The target is a peptide ABC transporter ATP-binding protein from Bacillus, or possibly one domain of it. Its binding site is mostly helical, with neighboring loops and a short stretch of strand, and the binder is an antibody Fv.

Target sequence: MKQKVQYDYLFEDELSKNVINDLGGQFKLIFDDFDKNGYLTIYQNKKELEMFLGNHVTTTELANEFTSDYFSTNKNYKVTYKSKPSLFNYERPRTVTKVKKGLFLVKQNDLILEFKYVPEIDGFRISEITYLK

Starting design: VH: QVQLQESGPGLVKPSETLSLTCTVSGFSISIAFLHWVRQAPGKGLEWLGVIIVGVRTVYNTPFTSRLTISVDTSKNQFSLKLSSVTAADTAVYYCARPLHSYFAHWGQGTLVTVSS VL: EIVLTQSPDFQSVTPKEKVTITCRASQSIYSSLHWYQQKPDQSPKLLIKHASELQSGIPSRFSGSGSGTDFTLTINSLEAEDAATYYCQQQFKLRATFGQGTKLEIK

Computed backbone of the complex, before any changes:
Amino acid sequence: MKQKVQYDYLFEDELSKNVINDLGGQFKLIFDDFDKNGYLTIYQNKKELEMFLGNHVTTTELANEFTSDYFSTNKNYKVTYKSKPSLFNYERPRTVTKVKKGLFLVKQNDLILEFKYVPEIDGFRISEITYLK
Amino acid sequence: QVQLQESGPGLVKPSETLSLTCTVSGFSISIAFLHWVRQAPGKGLEWLGVIIVGVRTVYNTPFTSRLTISVDTSKNQFSLKLSSVTAADTAVYYCARPLHSYFAHWGQGTLVTVSS
Amino acid sequence: EIVLTQSPDFQSVTPKEKVTITCRASQSIYSSLHWYQQKPDQSPKLLIKHASELQSGIPSRFSGSGSGTDFTLTINSLEAEDAATYYCQQQFKLRATFGQGTKLEIK
């Protein structure tokens, strides 16, 4: 029989404001780095963007899904966006809801980000994006 | 548990190539960001670059002409080569692995001395 | 390139004092500023992540604050074992940078 000890609960129970801002804000930064022609300036290709997201911001699954949904590579191997989704803005209010230990929803306007604690990295990753409209 | 361990010659002659290997255990580096950082004696930490495995490398600007970072996924190792070294390249060299945007895992460091 | 500038470069302090170290980024990095402690002949040790999140196993006398461009590491009631060099670090995008370091010595 086993119960999680109190220390596991405390360790997993805190999703900090700064983690929300740093991870959620990365989506806006991606779209801020496209030039006037709509080409990605920092990430050399779509695979690099996917790897950055999956290693620093999201789960691997969401990184793949997001880059596939919103970005394409043209015949000159430049990355363009297909459409620009609603993006998290850390300077604006949001509502944080704890669903269960290690799982939080962050709602801002019609955007919901799911934050999931990932024990392997001792930290949170964005695991789902939902657009209400 | 994740471990990183640097290895390579501790002494390199000026104008030659400094070559180091980082052996990684506890996770597969086949899909990873892997960094090199150095520290000259009595000086601060200096980021050298990162390999985005299977994609490309990104180097700190002063090193773009001299630095090569490469990977051997079958050995779970990644390597650093720094060409045309001078005494200014004498440093402790670290390999490091980030979680999010901070370096959660560091090797123990290896001193490389550039001397005649 | 995002430059991190620490202050002070060096501080000689008395045990039990409160110590404040600052780090300024050349552009906004949100909260993506992390603090490390390094003792002689050791690898850097992560203290604070995301500006204010204390790393597991780090004493509660360490704290961090700030966002955007201005960040602070605070040691409340300095202990002798805290004599070390402290670095701030960012990797806001692909490239990482470190501050120049702040060396703390005990009087």

All structures and binding outcomes here are computer predictions, not measurements. Binder residues carry the prefix VH or VL, and residues without one are the target's. Numbering runs sequentially along each chain, not by an antibody scheme. Each variant is made from, and compared with, the working design, the best so far.

## VL position 93

What does VL K93->L do, given that the lysine forms a salt bridge with D33 and rests against I42?

It is predicted to be very harmful, leaving no reliable binding pose. Leucine is uncharged, so losing the pairing with D33 is the likely cause.

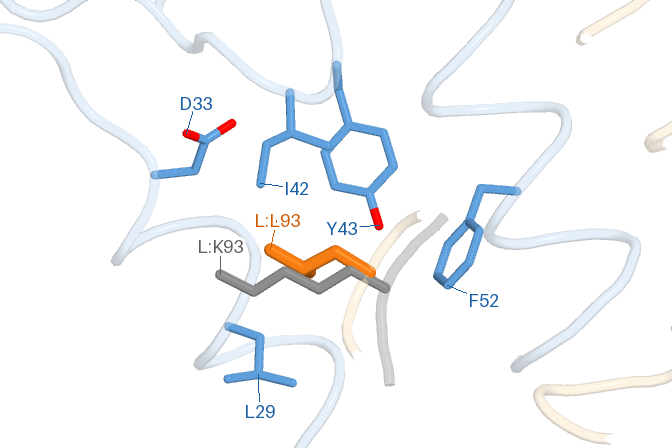
VL K93->L is shown with the old side chain gray, the new one orange, and target residues including D33 and I42 blue. These views use one predicted model apiece and draw its polar contacts as dashes; only those that persist from model to model count as bonds in the text.

## VL positions 52 and 92

VL S52 hydrogen-bonds to N18, while VL F92 lies against L29 and bonds to Q26 through its backbone. How does VL S52->L + VL F92->D fare?

The pair is predicted to be severely harmful, and the antibody cannot be placed with confidence. Removing a hydroxyl beside N18 or putting a charge against nonpolar L29 could each be responsible.

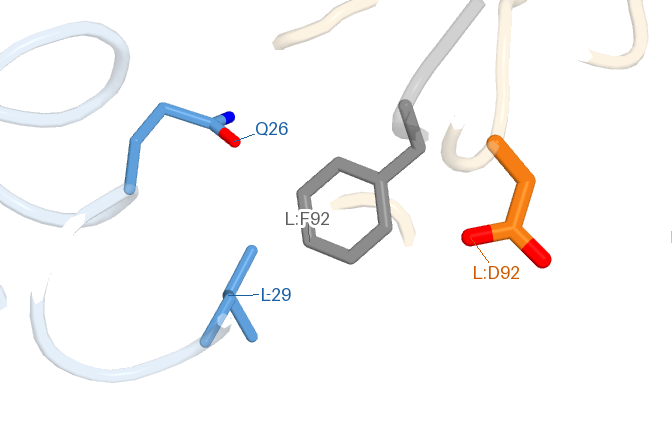
VL F92->D appears beside Q26 and L29.

## VH position 33

What follows from VH F33->V, where the CDR-H1 ring touches M51, F52, N55 and H56?

This substitution is predicted to be very harmful. No dependable pose emerges, perhaps because valine is too short to reach across this helical patch.

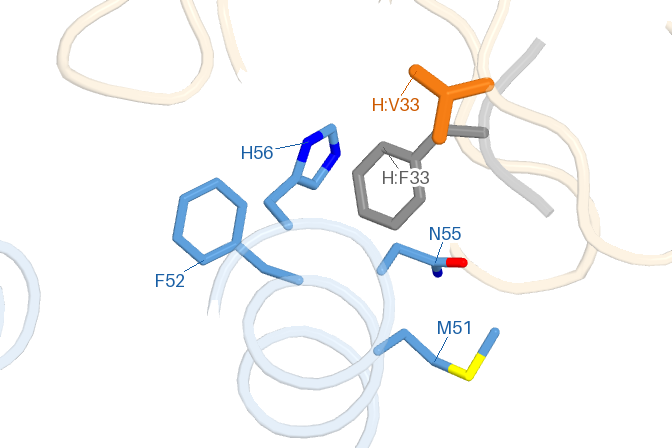
VH F33->V is drawn with M51, F52, N55 and H56.

## VH position 100

In CDR-H3, VH H100 contacts L23, I121 and R125 and hydrogen-bonds with H56 and F124. What does VH H100->Q do?

It is predicted to be helpful and joins the working design. Glutamine keeps the I121 contact, the bond from its own backbone to H56 and the bond to the F124 backbone, while the VH L99 backbone gains a bond to R125. A flexible amide may fit this strand more easily than a ring.

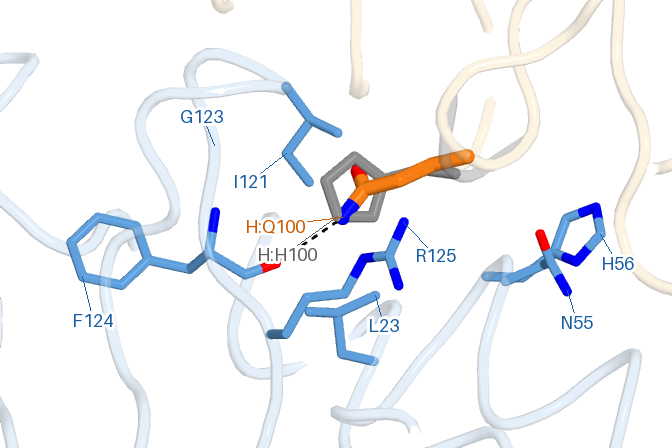
VH H100->Q sits among L23, H56, I121, F124 and R125.

## VH position 56

VH R56 forms a salt bridge with E48, leans on Q44 and hydrogen-bonds to the I42 backbone. What happens with VH R56->G?

Glycine is predicted to be highly harmful, and the pose becomes uncertain. With no side chain, CDR-H2 probably loses an anchor on acidic E48.

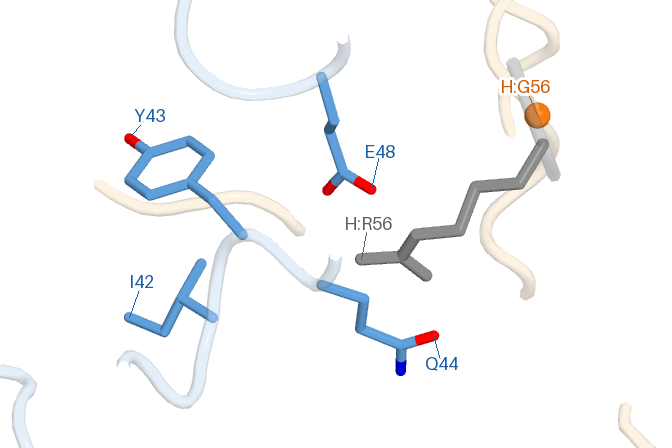
VH R56->G is overlaid on the earlier design's pose, near I42, Y43, Q44 and E48.

## VL position 53

How does VL E53->L turn out, when the glutamate hydrogen-bonds to S16?

The change is predicted to be helpful and is carried forward. Leucine rests against S16 without the bond, and the link from VH L99 to R125 disappears. A neutral side chain may cost less than a charged one to withdraw from water here.

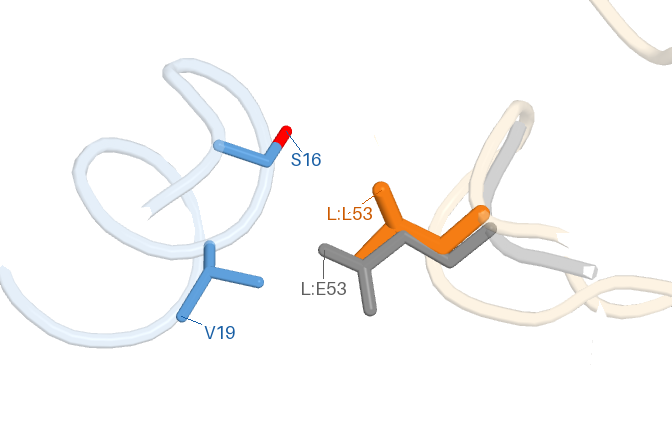
VL E53->L is shown next to S16 and V19.

## VH position 102

VH Y102 only grazes I121. Does VH Y102->T matter?

It is predicted to be very harmful. Threonine makes no lasting target contact, and VH Q100 picks up one with I121. These shifts do not explain the result, though the ring might support the shape of CDR-H3.

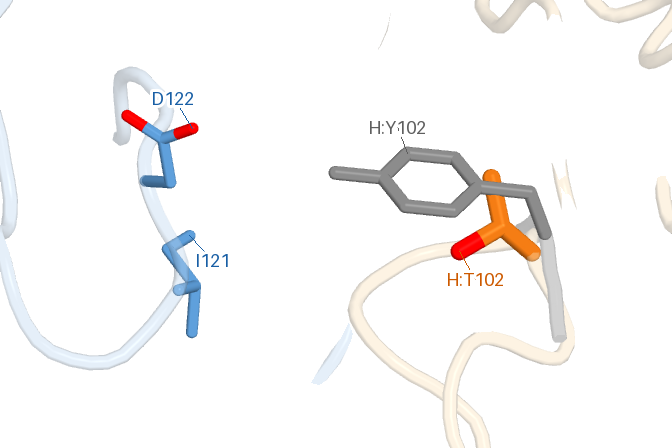
VH Y102->T appears with I121 and D122.

## VH position 33 and VL position 30

VH F33 spans M51, F52, N55 and H56, and VL Y30 touches D22, G25, L29 and Y90. What comes of VH F33->E + VL Y30->L?

Together they are predicted to be helpful, and both enter the working design. Glutamate touches and hydrogen-bonds to H56, while leucine stays against D22 and Y90. VL S31 trades its bond to N18 for bonds to the N18 backbone and D22, and VL K49 meets F11, though VH I31 leaves M51 and VH I52 leaves E48. Better polar pairing may outweigh the lost packing, but neither substitution can be credited alone.

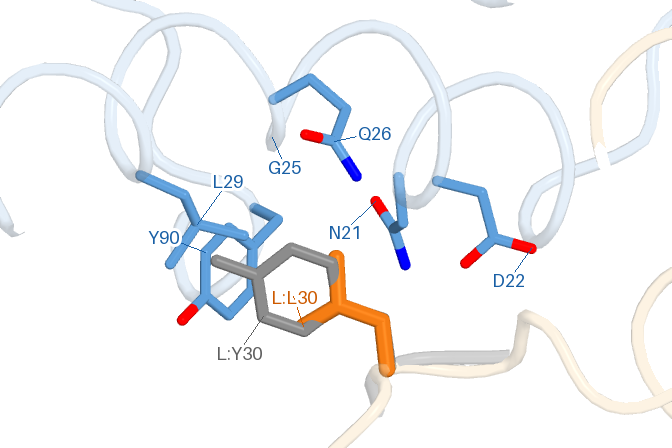
VL Y30->L is drawn near D22, G25, L29 and Y90.

## VL position 31

What is the effect of VL S31->V, where serine hydrogen-bonds to both D22 and the N18 backbone?

Valine is predicted to be strongly harmful. It touches both residues but bonds to neither, and VL L30 and the VL S32 backbone also lose contacts with D22. The small hydroxyl probably holds a local polar network together.

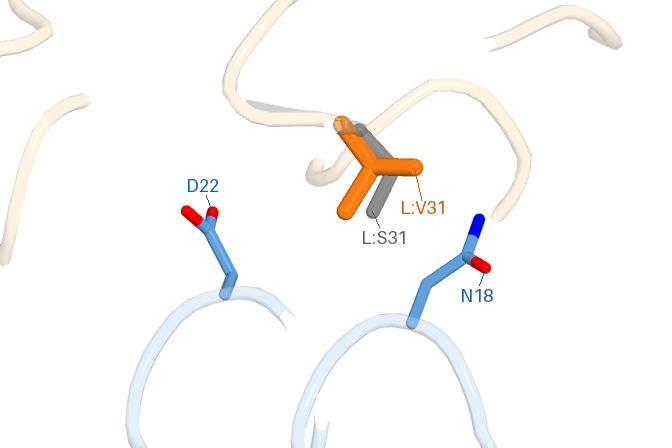
VL S31->V faces N18 and D22.

## VH position 32

VH A32 makes only faint contact with N55. What does VH A32->S bring?

It is predicted to be harmless but no improvement, so alanine stays. Serine finds no steady partner, which may explain the indifference, although the bonds of VL S31 and VL K49 shift.

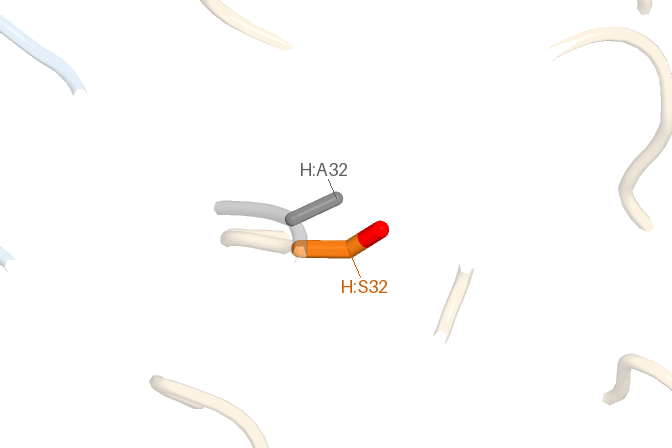
VH A32->S is shown with no target residue near enough to draw.

## VH positions 99 and 102

With VH L99 resting on I121 and VH Y102 brushing D122, how does VH L99->K + VH Y102->F do?

This variant is predicted to be harmful. Lysine still touches I121, phenylalanine has no stable contact, and VL S31 loses a bond to D22. Either a charge beside nonpolar I121 or the missing tyrosine hydroxyl could account for it.

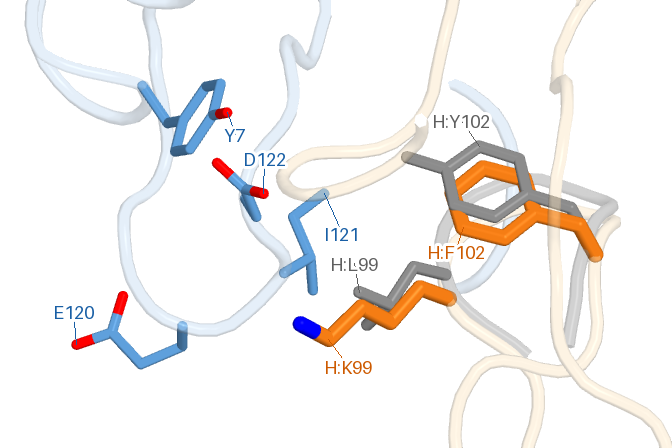
VH L99->K + VH Y102->F appears with Y7, E120, I121 and D122.

## VH position 56 and VL position 92

VH R56 bonds to Q44 and pairs with E48, while VL F92 engages Q26 and L29. What about VH R56->Y + VL F92->Y?

The combination is predicted to be very harmful. VL Y92 keeps the old contacts, but VH Y56 merely lies against E48, and VH Q100 loses its bond to F124. The missing salt bridge is the likeliest cause, though this variant does not isolate it.

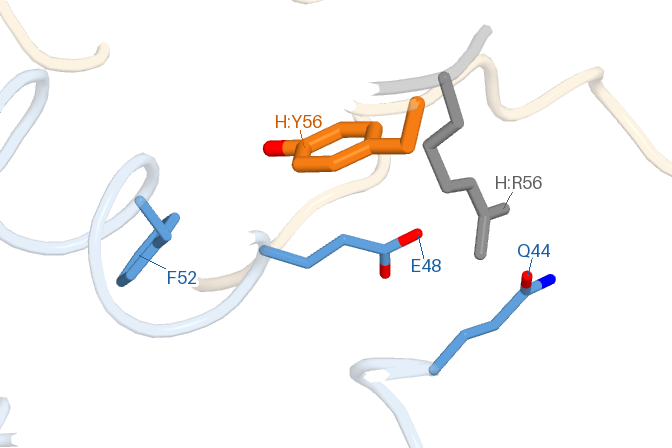
VH R56->Y is drawn beside Q44, E48 and F52.

## VH position 33 and VL position 93

VH E33 hydrogen-bonds to H56, and VL K93 meets D33 and I42. Where does VH E33->Y + VL K93->G lead?

It is predicted to be harmful. Tyrosine covers M51, N55 and H56 and bonds to the F52 backbone, while glycine only skims Y43 and F52. The added packing may fail to repay the lost D33 salt bridge and H56 bond.

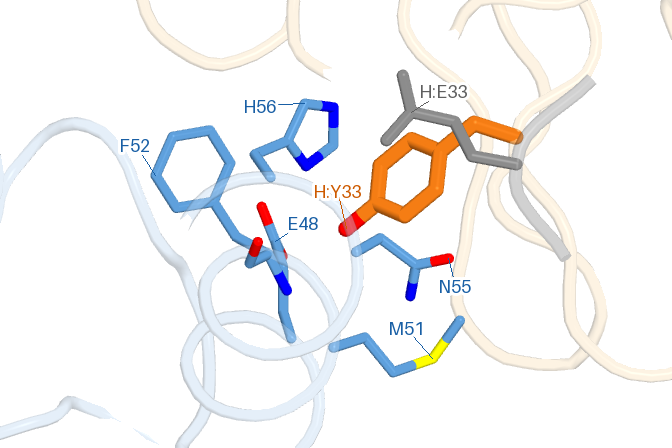
VH E33->Y sits near M51, F52, N55 and H56.

## VH position 99

Does VH L99->I make a difference, where leucine lies against I121?

The swap is predicted to be harmless, with no gain, and the working design keeps leucine. Isoleucine makes the same contact, suggesting that either nonpolar shape fits.

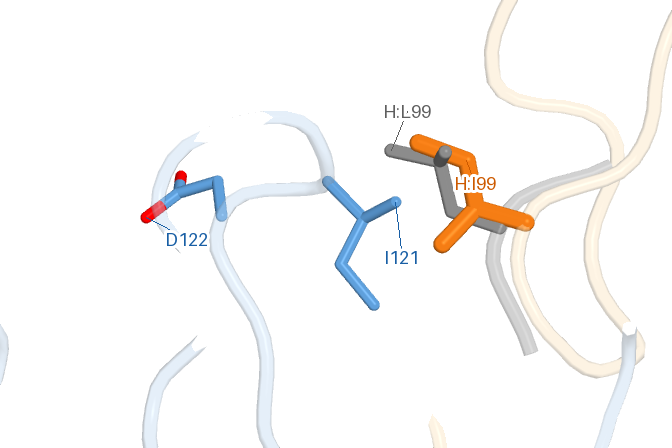
VH L99->I is shown with I121 and D122.

## VL positions 30 and 55

VL L30 touches D22 and Y90, whereas VL Q55 has no regular target contact. What results from VL L30->D + VL Q55->R?

These substitutions are predicted to be severely harmful. Aspartate hydrogen-bonds to Y90 but brings its negative charge close to D22, and arginine finds no steady partner. Repulsion is a plausible cause, although an indirect effect of arginine is possible.

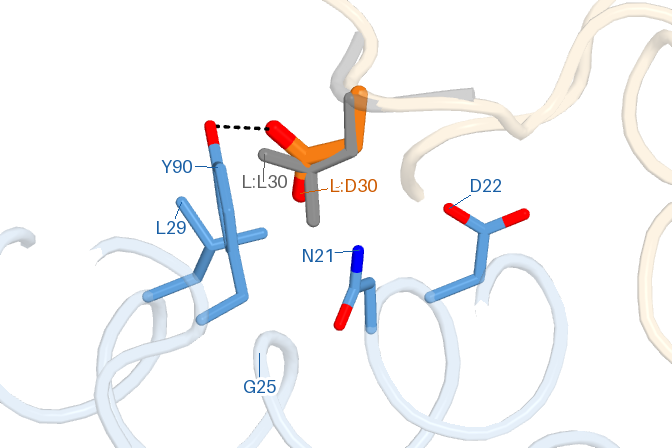
VL L30->D appears near D22, L29 and Y90.

## VH position 33 and VL position 91

VH E33 and VL Q91 both touch H56, the glutamate with a hydrogen bond. How does VH E33->N + VL Q91->N compare?

Shortening both is predicted to be very harmful. VH N33 bonds to N55 instead, VL N91 hardly reaches H56, and VL S31 loses bonds to N18 and D22. A looser hold on H56 probably contributes.

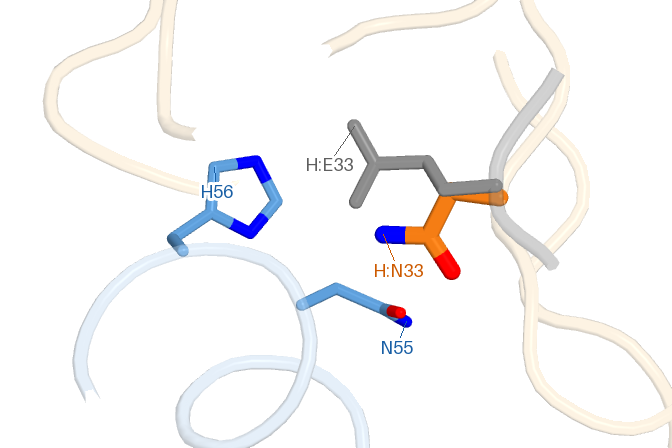
VH E33->N is drawn with N55 and H56.

## The resulting design

The best design overall carries VH F33->E + VH H100->Q + VL Y30->L + VL E53->L. It is predicted to bind far better than the starting design, with a confidently modelled interface.

Final design: VH: QVQLQESGPGLVKPSETLSLTCTVSGFSISIAELHWVRQAPGKGLEWLGVIIVGVRTVYNTPFTSRLTISVDTSKNQFSLKLSSVTAADTAVYYCARPLQSYFAHWGQGTLVTVSS VL: EIVLTQSPDFQSVTPKEKVTITCRASQSILSSLHWYQQKPDQSPKLLIKHASLLQSGIPSRFSGSGSGTDFTLTINSLEAEDAATYYCQQQFKLRATFGQGTKLEIK

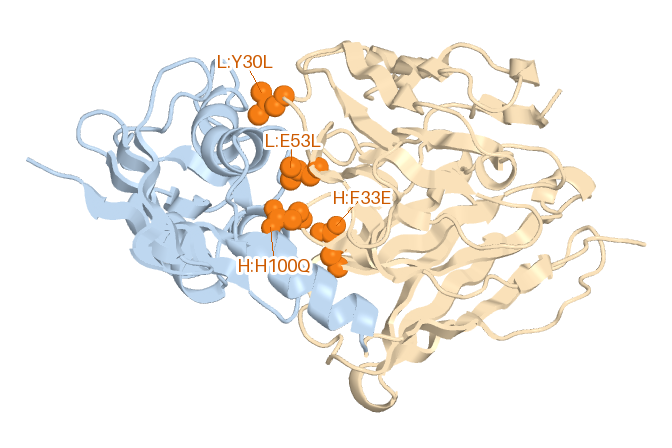
The whole final complex shows the target in pale blue, the binder in pale orange, and side chains that differ from the start as orange spheres.

## What does this target want from a binder?

The predictions favor positive side chains opposite two acidic residues: arginine at VH 56 for E48 and lysine at VL 93 for D33. Around N18 and D22 they favor a small hydrogen-bonding serine at VL 31, with leucine at VL 53 against nearby S16.

They also favor side chains long enough to reach H56, namely glutamine at VL 91 and glutamate at VH 33, the latter together with leucine at VL 30, although these preferences rest on paired substitutions. In CDR-H3, glutamine at VH 100 suits the F124 backbone, and leucine or isoleucine at VH 99 suits I121.

The predictions argue against removing either salt bridge, placing valine at VH 33 or VL 31, and probably putting aspartate beside D22 or L29. They also favor keeping tyrosine at VH 102, however little of the target it touches.